# Fitting a nanobody to the Vav SH2 domain

How do you grip a surface covered in charges? Arginine, lysine and glutamate are flexible and comfortable in water, and a binder that covers them has to repay them for the water they lose. That is the problem posed by our target, the SH2 domain of the mouse proto-oncogene Vav.

Here is the target: WYAGPMERAGAEGILTNRSDGTYLVRQRVKDTAEFAISIKYNVEVKHIKIMTSEGLYRITEKKAFRGLLELVEFYQQNSLKDCFKSLDTTLQFPY

And here is the starting nanobody: QVQLVESGGGLVQPGGSLRLSCVASGFDTDFIYPSYTGWFRQAPGKEREGLSRIGQYDPSDTSYSDSVKGRFTISRDNAKNTVYLQMNSLKPEDTAVYYCAREDFGGSRGGAEIYWGQGTQVTVSS

Computed backbone of the complex, before any changes:
């Protein structure tokens, strides 16, 4: 699922024709310390900021993880709808 | 730079309606993250009162204060990056400067960032 350095357009090119729940994690080109989840859902590709602070990774203010692997593993089992109500999917299919 | 601009205020008779708009610009739109836009008001000599808020990325994630529930409706148009407040059954006590504000929980600064508009006057009088 880790695609390395990649722009938003690159992620959209990969995911647009994939099944809903297909995802990747990418490194922001403008800030290599920051990451995003890109996921196909409801004919769109959504881009979720992975916020980093004090050595922790999170996509909400409520739950933080010690690494990207732990974050991804959690949302493979827990729907993103708890963070973003319109995004009712897990990280189902790694690219 | 980030900016919120309110519009749609004015003078209206009791029982009337107004629709306020809040247009956001300069915010990072490349990603989704926890964020809310809300409406507040402040009458002369009173403290600022929270009225309603809506999720930036989920238009069904709304809340209302008891003072406006049933009369005011918050909504958004994502294509225009605009949040609306439909105000119905207006009363003289609704007279105030109305502000929109955006709360971003976007991470690296620790805690919420709050951005305020400049306000729009609403006057309910016969």
């Amino acid at each position: 699922w880790y695609a390395g350095p990649m722009e938003r357009a690159g992620a959209e090119g990969i995911l647009t024709n994939r099944s809903d729940g297909t995802y990747l994690v990418r490194q922001r080109v403008k800030d290599t310390a920051e990451f995003a989840i890109s996921i196909k859902y409801n004919v769109e590709v959504k881009h979720i900021k992975i916020m980093t602070s004090e050595g922790l990774y999170r996509i909400t203010e409520k739950k933080a993880f010690r690494g990207l692997l732990e974050l991804v593993e959690f949302y493979q089992q827990n729907s993103l709808k708890d963070c973003f109500k319109s995004l009712d999917t897990t990280l189902q299919f790694p690219y | 730079q980030v900016q919120l601009v309110e519009s749609g205020g004015g003078l209206v008779q009791p029982g009337g309606s107004l629709r306020l708009s809040c247009v956001a610009s300069g915010f990072d739109t490349d990603f989704i993250y926890p964020s809310y836009t809300g409406w507040f008001r402040q009458a002369p000599g009173k403290e600022r009162e929270g009225l309603s808020r809506i999720g930036q990325y989920d238009p069904s994630d709304t809340s209302y204060s008891d003072s406006v529930k049933g009369r005011f409706t918050i909504s958004r148009d994502n294509a225009k990056n605009t949040v609306y407040l439909q105000m119905n059954s207006l009363k003289p006590e609704d007279t105030a400067v109305y502000y929109c504000a955006r709360e971003d929980f976007g991470g690296s600064r620790g805690g919420a960032e709050i951005y305020w508009g400049q306000g729009t006057q609403v006057t309910v009088s016969s």

Every structure and binding effect we discuss is a model's prediction, and none should be taken as an experimental result. Residues are numbered sequentially along each chain, with no antibody scheme. Edits fall in the binder's three loops, CDR1, CDR2 and CDR3, and each variant is built from and compared with the best design so far, the reference.

## The binder's loops

We begin with Y33R in CDR1, which ranks worse than the starting design. It trades an aromatic ring for a flexible positive side chain. Neither design has a dependable placement on the target, so contacts cannot tell us why.

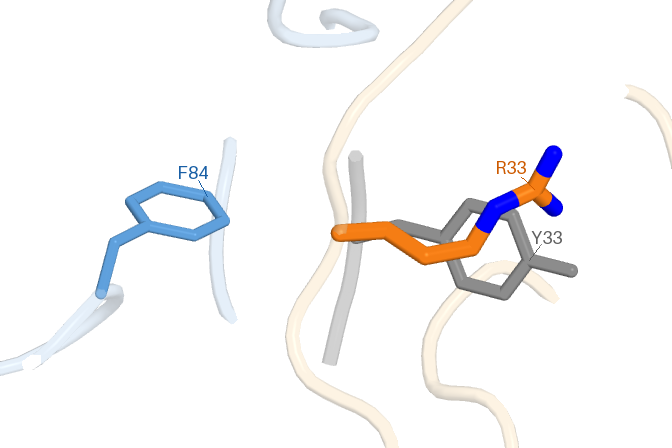
Y33R near target F84, with the old side chain in gray, the new one in orange and target residues in blue. Only one of the repeated predictions is pictured each time, with dashes for its possible hydrogen bonds; some don't hold up in repeat predictions, and the text doesn't count them.

G106S, in CDR3, ranks about the same. Serine adds a small polar side chain where there was none, but the binder's position remains uncertain. We keep the starting design.

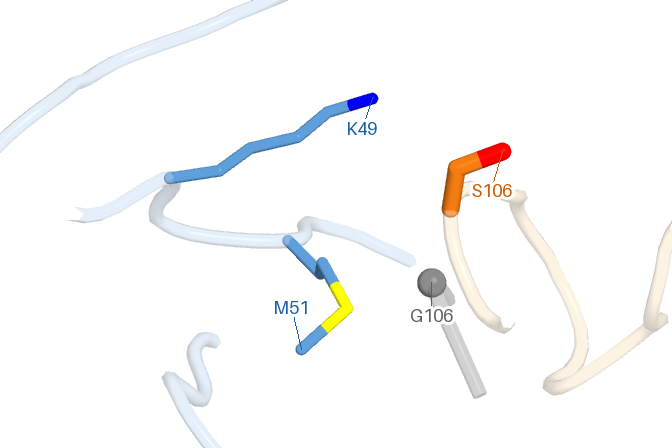
G106S with target K49 and M51.

Next, Y33L+D61R+G106T ranks worse. It removes a ring from CDR1, reverses a charge in CDR2 and adds a branched side chain to CDR3. With no reliable interface to inspect, we cannot divide the blame.

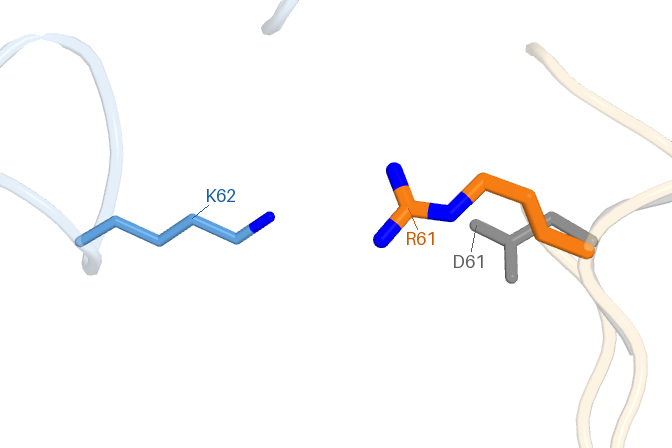
D61R near target K62, with the old binder laid onto the new pose.

G110W, in CDR3, is predicted to bind far better and becomes the reference. The binder now has a well-defined placement, with the tryptophan lying against target S53, E54, R58, E61 and A64. Why put a ring among polar residues? Glutamate and arginine carry their charges on hydrocarbon stems, and a broad indole can plausibly cover those stems while leaving the tips in water.

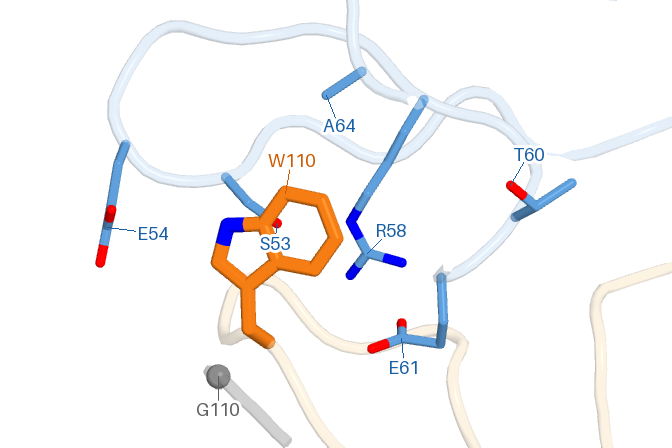
G110W with target S53, E54, R58, T60, E61 and A64.

## Around target R28, K49 and F84

D30Q+D58E+G106W ranks far worse. In the reference, binder D30 in CDR1 forms a salt bridge with target R28 and a backbone hydrogen bond to R8. Binder D58 in CDR2 hydrogen-bonds to the backbone of target K85 and S86, and the backbone of binder G106 bonds to target K49. The variant cannot be placed reliably, and the lost charge, the longer acid or the added bulk could each be responsible.

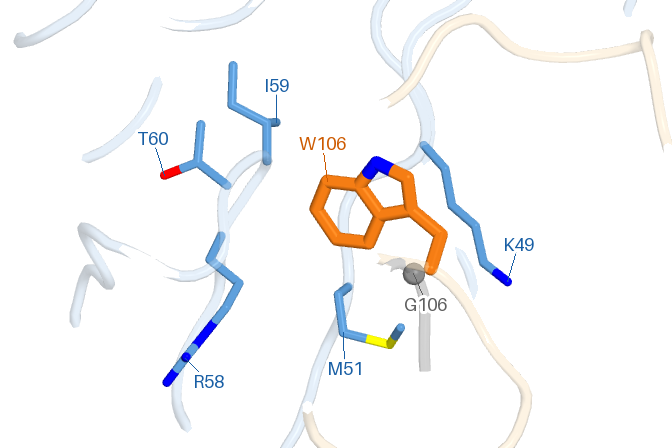
G106W with target K49, M51, R58, I59 and T60.

With D30Q+D58S+W110F, predicted binding is again far worse, and the pose becomes uncertain. Two acids disappear from a binder facing basic residues, while the ring at 110 shrinks. Any of these might matter, but the variant does not separate them.

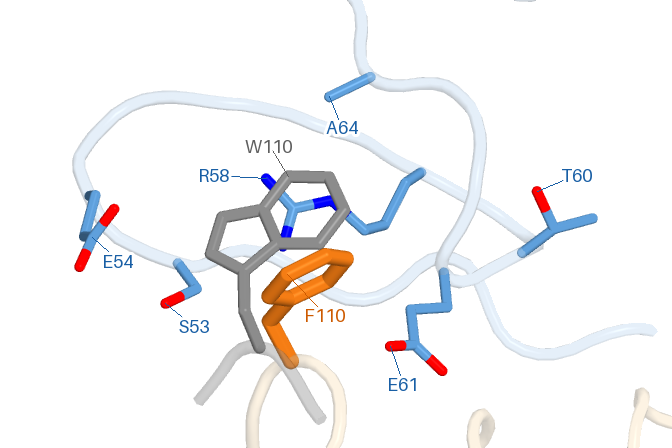
W110F with target S53, E54, R58, T60, E61 and A64.

I32M, in CDR1, leaves the ranking essentially unchanged, so the reference stays. Methionine keeps the contact with target F84 and exchanges I48 for K46. Both versions make backbone-to-backbone hydrogen bonds with target H47 and K49, which may explain why either hydrophobic side chain serves.

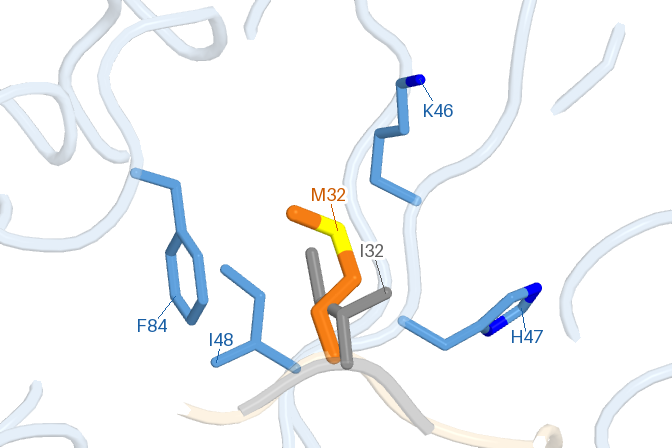
I32M with target K46, H47, I48 and F84.

Now take Y57L in CDR2, which ranks far worse. The tyrosine only grazes target S86, yet with leucine the binder has no settled position. So light a contact does not explain so large an effect.

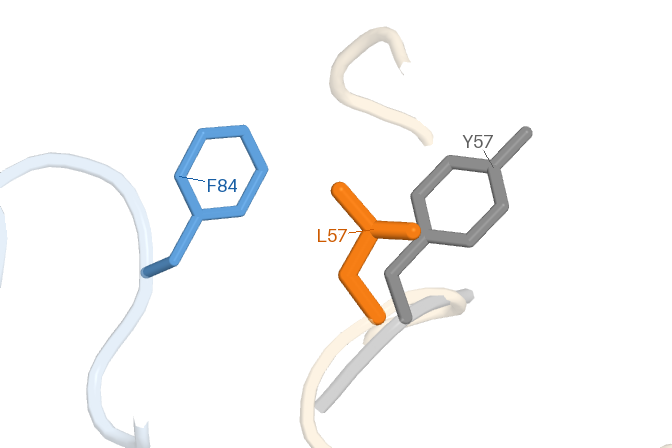
Y57L near target F84, with the variant laid onto the earlier design's pose.

F31I+G106R+W110S is predicted to bind far worse. In the reference, binder F31 in CDR1 rests against target R28, A36, H47 and K49. The variant removes that ring and the indole at 110, puts a positive charge near target K49, and loses its defined placement. All three edits are suspects.

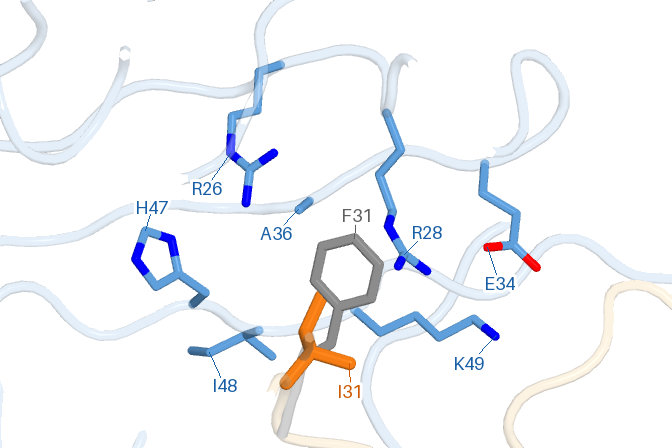
F31I with target R26, R28, E34, A36, H47, I48 and K49.

G106L, on its own, ranks far worse. Glycine brings the binder's backbone close enough to hydrogen-bond with target K49, whereas leucine leaves no trustworthy pose. We can infer that the loop either lacks room for a bulky side chain or needs a bend that glycine makes easily. Serine was neutral earlier, but it is small, and that design had no defined pose to lose.

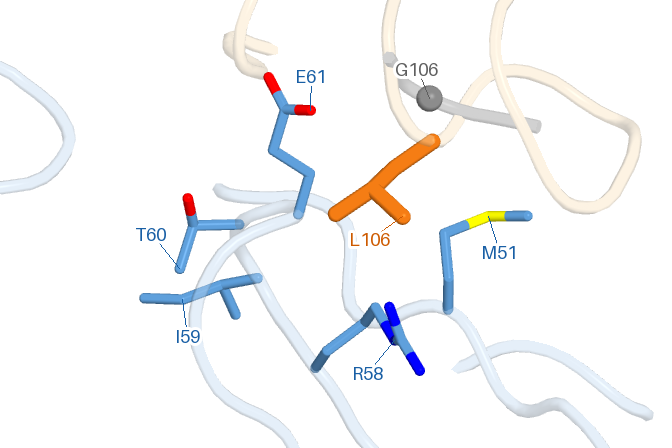
G106L with target M51, R58, I59, T60 and E61.

F31E+I32M+A112G ranks better, and all three edits enter the reference. Binder E31 keeps the phenylalanine's neighbors, adds target I48, and forms salt bridges with target R26 and R28. Binder M32 preserves its backbone bonds, while G112 in CDR3 just brushes target E61.

The surroundings adjust too. Binder D30 switches its salt bridge from target R28 to K30, binder D28 also pairs with that lysine, and binder Y33 gains contact with target M51, although binder R109 loses a backbone bond to target R58. An acid between two arginines is the most appealing explanation for the gain, especially as I32M alone was neutral, but F31E is never tested by itself.

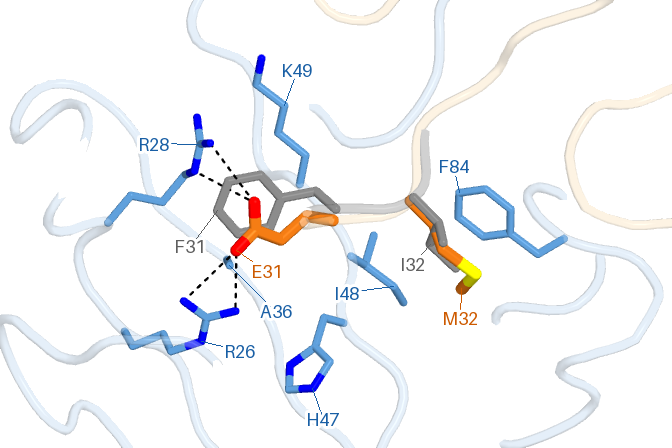
F31E and I32M with target R26, R28, A36, H47, I48, K49 and F84.

## The flanks near target E61 and K85

W110Q is predicted to bind worse than this new reference. Glutamine only skims target S53, R58, E61 and A64, where tryptophan sat snugly, and neighboring binder G111 loses its backbone bond to target E61. A slim polar side chain apparently cannot replace the broad ring, even on this polar patch.

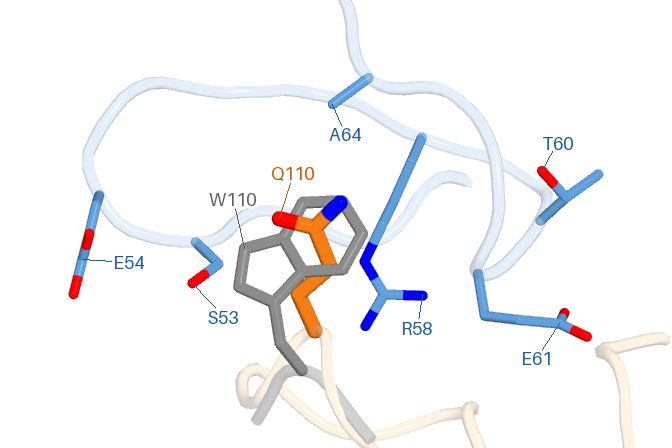
W110Q with target S53, E54, R58, T60, E61 and A64.

D58S ranks better and is carried forward. By now the aspartate has only a glancing contact with target K85, and serine sits lightly against D82, C83 and K85. Elsewhere, binder P34 meets target T60, and binder Y36 gains a hydrogen bond and close contact with target E61, which binder W110 and G111 give up.

Removing a negative charge near target D82 may help, or the benefit may come from that rearrangement. Notice that this edit was earlier part of a combination that ranked far worse: a group's result is no verdict on each member.

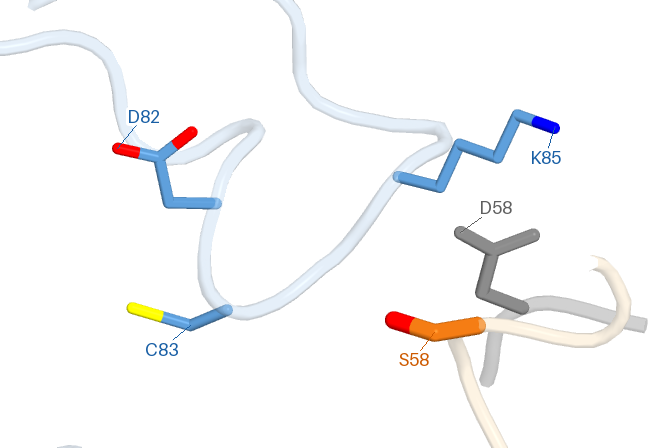
D58S with target D82, C83 and K85, with the old binder laid onto the new pose.

For W110S, the ranking is far worse. The reference tryptophan covers target S53, E54, R58 and A64 and hydrogen-bonds to E54. Serine hardly reaches that surface and makes no such bond, which suggests that size matters here.

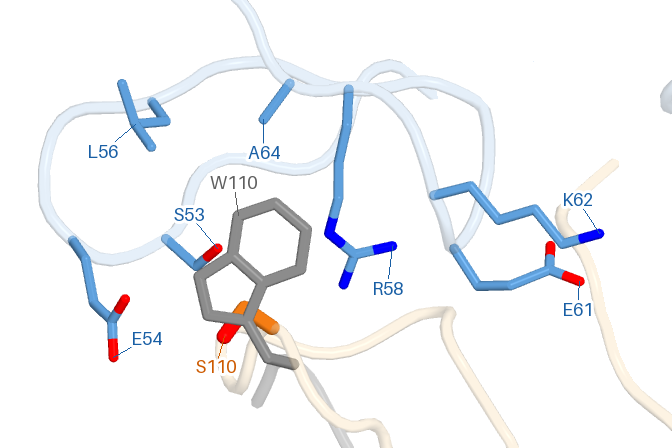
W110S with target S53, E54, L56, R58, E61, K62 and A64.

Y57A is predicted to bind worse. In this reference, the tyrosine leans on target F84 and shares a backbone hydrogen bond with K85. Alanine still touches F84, but the bond is gone. Since leucine also fared poorly, the aromatic ring may help hold CDR2 in a suitable shape.

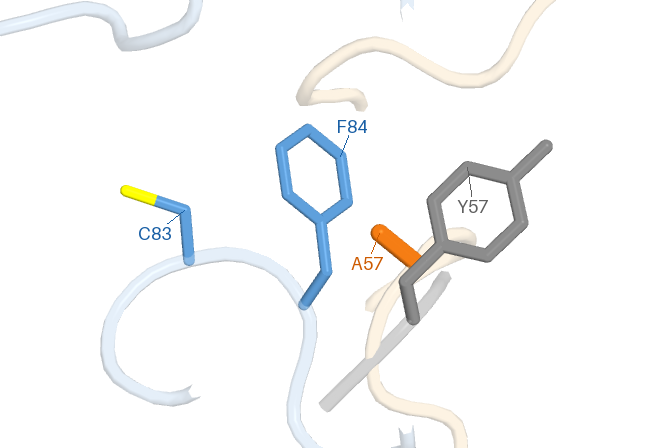
Y57A with target C83 and F84.

## Where CDR1 and CDR3 meet the target

E31I+S60G+S108L ranks worse. Isoleucine keeps the glutamate's close contacts but cannot form its salt bridges with target R26 and R28. In CDR2, S60G removes a faint contact with target K85, and in CDR3, S108L loses a backbone bond to target S53. The result fits a preference for an acid at 31 without isolating it.

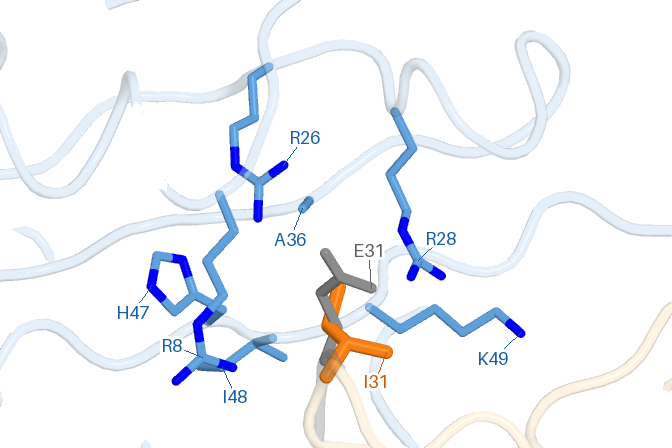
E31I with target R8, R26, R28, A36, H47, I48 and K49.

With W110Y, the binder is predicted to bind worse. Tyrosine leaves the tryptophan's patch and only brushes target E61 and K62, while binder Y36 loses its hold on E61. Being aromatic seems insufficient, and the indole's size and shape probably count.

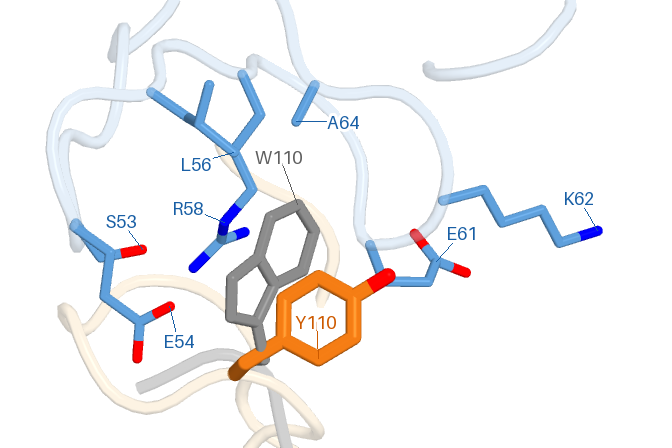
W110Y with target S53, E54, L56, R58, E61, K62 and A64.

G106Y ranks far worse. The ring does find target M51, but the backbone bond to target K49 disappears. Binder Y33 loses its own contact with M51, and binder D28 and Y36 lose their bonds to target K30 and E61, respectively. As with leucine, bulk here appears to disturb more than it adds.

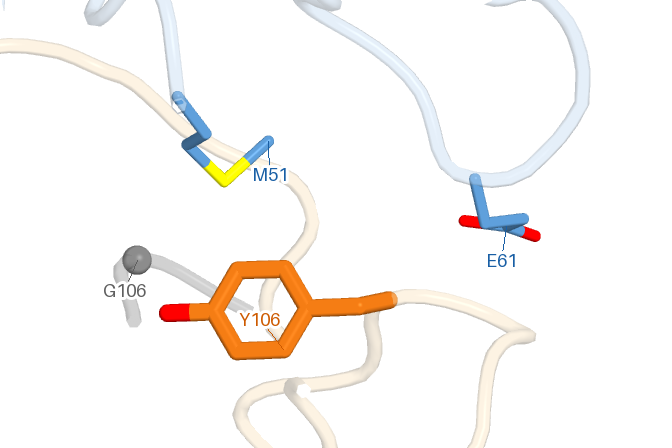
G106Y with target M51 and E61, with the old binder laid onto the new pose.

Y33K is predicted to bind far worse. Tyrosine lies against target K49 and M51, whereas lysine gives up M51 and brings its positive charge close to K49. Binder G106 also loses its bond to that lysine, and new contacts from binder F105 to target M51 and I59 evidently do not compensate. Repulsion and lost packing are likely causes, consistent with the earlier result for arginine.

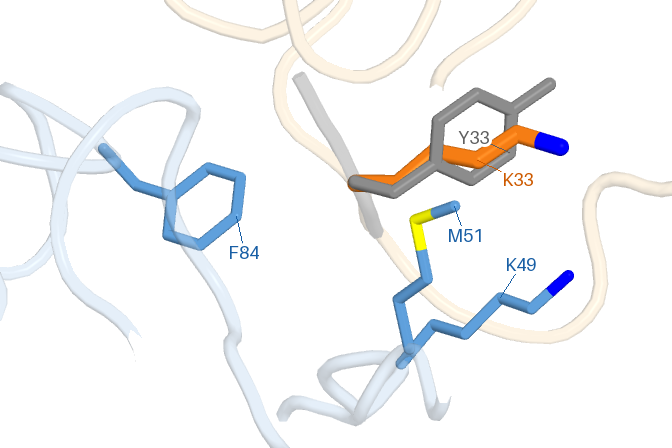
Y33K with target K49, M51 and F84.

## The whole interface

The best design overall carries F31E+I32M+D58S+G110W+A112G. It ranks far better than the start and has a confidently predicted interface.

Its sequence is: QVQLVESGGGLVQPGGSLRLSCVASGFDTDEMYPSYTGWFRQAPGKEREGLSRIGQYSPSDTSYSDSVKGRFTISRDNAKNTVYLQMNSLKPEDTAVYYCAREDFGGSRWGGEIYWGQGTQVTVSS

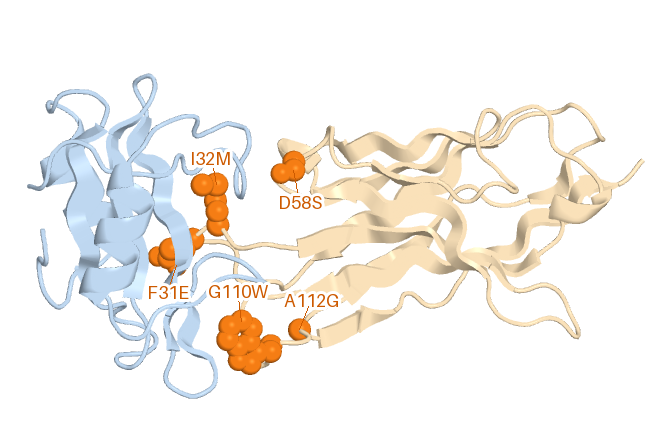
The final complex, with the target in pale blue, the binder in pale orange and side chains that differ from the start as orange spheres.

So what does this target want? In CDR1, the predictions favor acids facing its basic patch: binder D28, D30 and E31 together engage target R26, R28 and K30. Binder position 32 accepts isoleucine or methionine, touching target F84 while its backbone pairs with H47 and K49. At 33, the preference is for tyrosine against target K49 and M51, and binder P34 and Y36 extend the interface across target I59, T60 and E61.

In CDR3, the predictions favor glycine at 106, within a stretch from binder F105 to S108 whose backbone bonds to target K49, S53 and R58. They favor tryptophan at 110, the clearest single gain, spread over target S53, E54, R58 and A64. In CDR2, they prefer tyrosine at 57 against target F84, and serine over aspartate at 58.

The changes to avoid, by the same predictions, are bulk at 106, a positive charge at 33, loss of the ring at 57, anything smaller than tryptophan at 110 and, less certainly, removal of the CDR1 acids.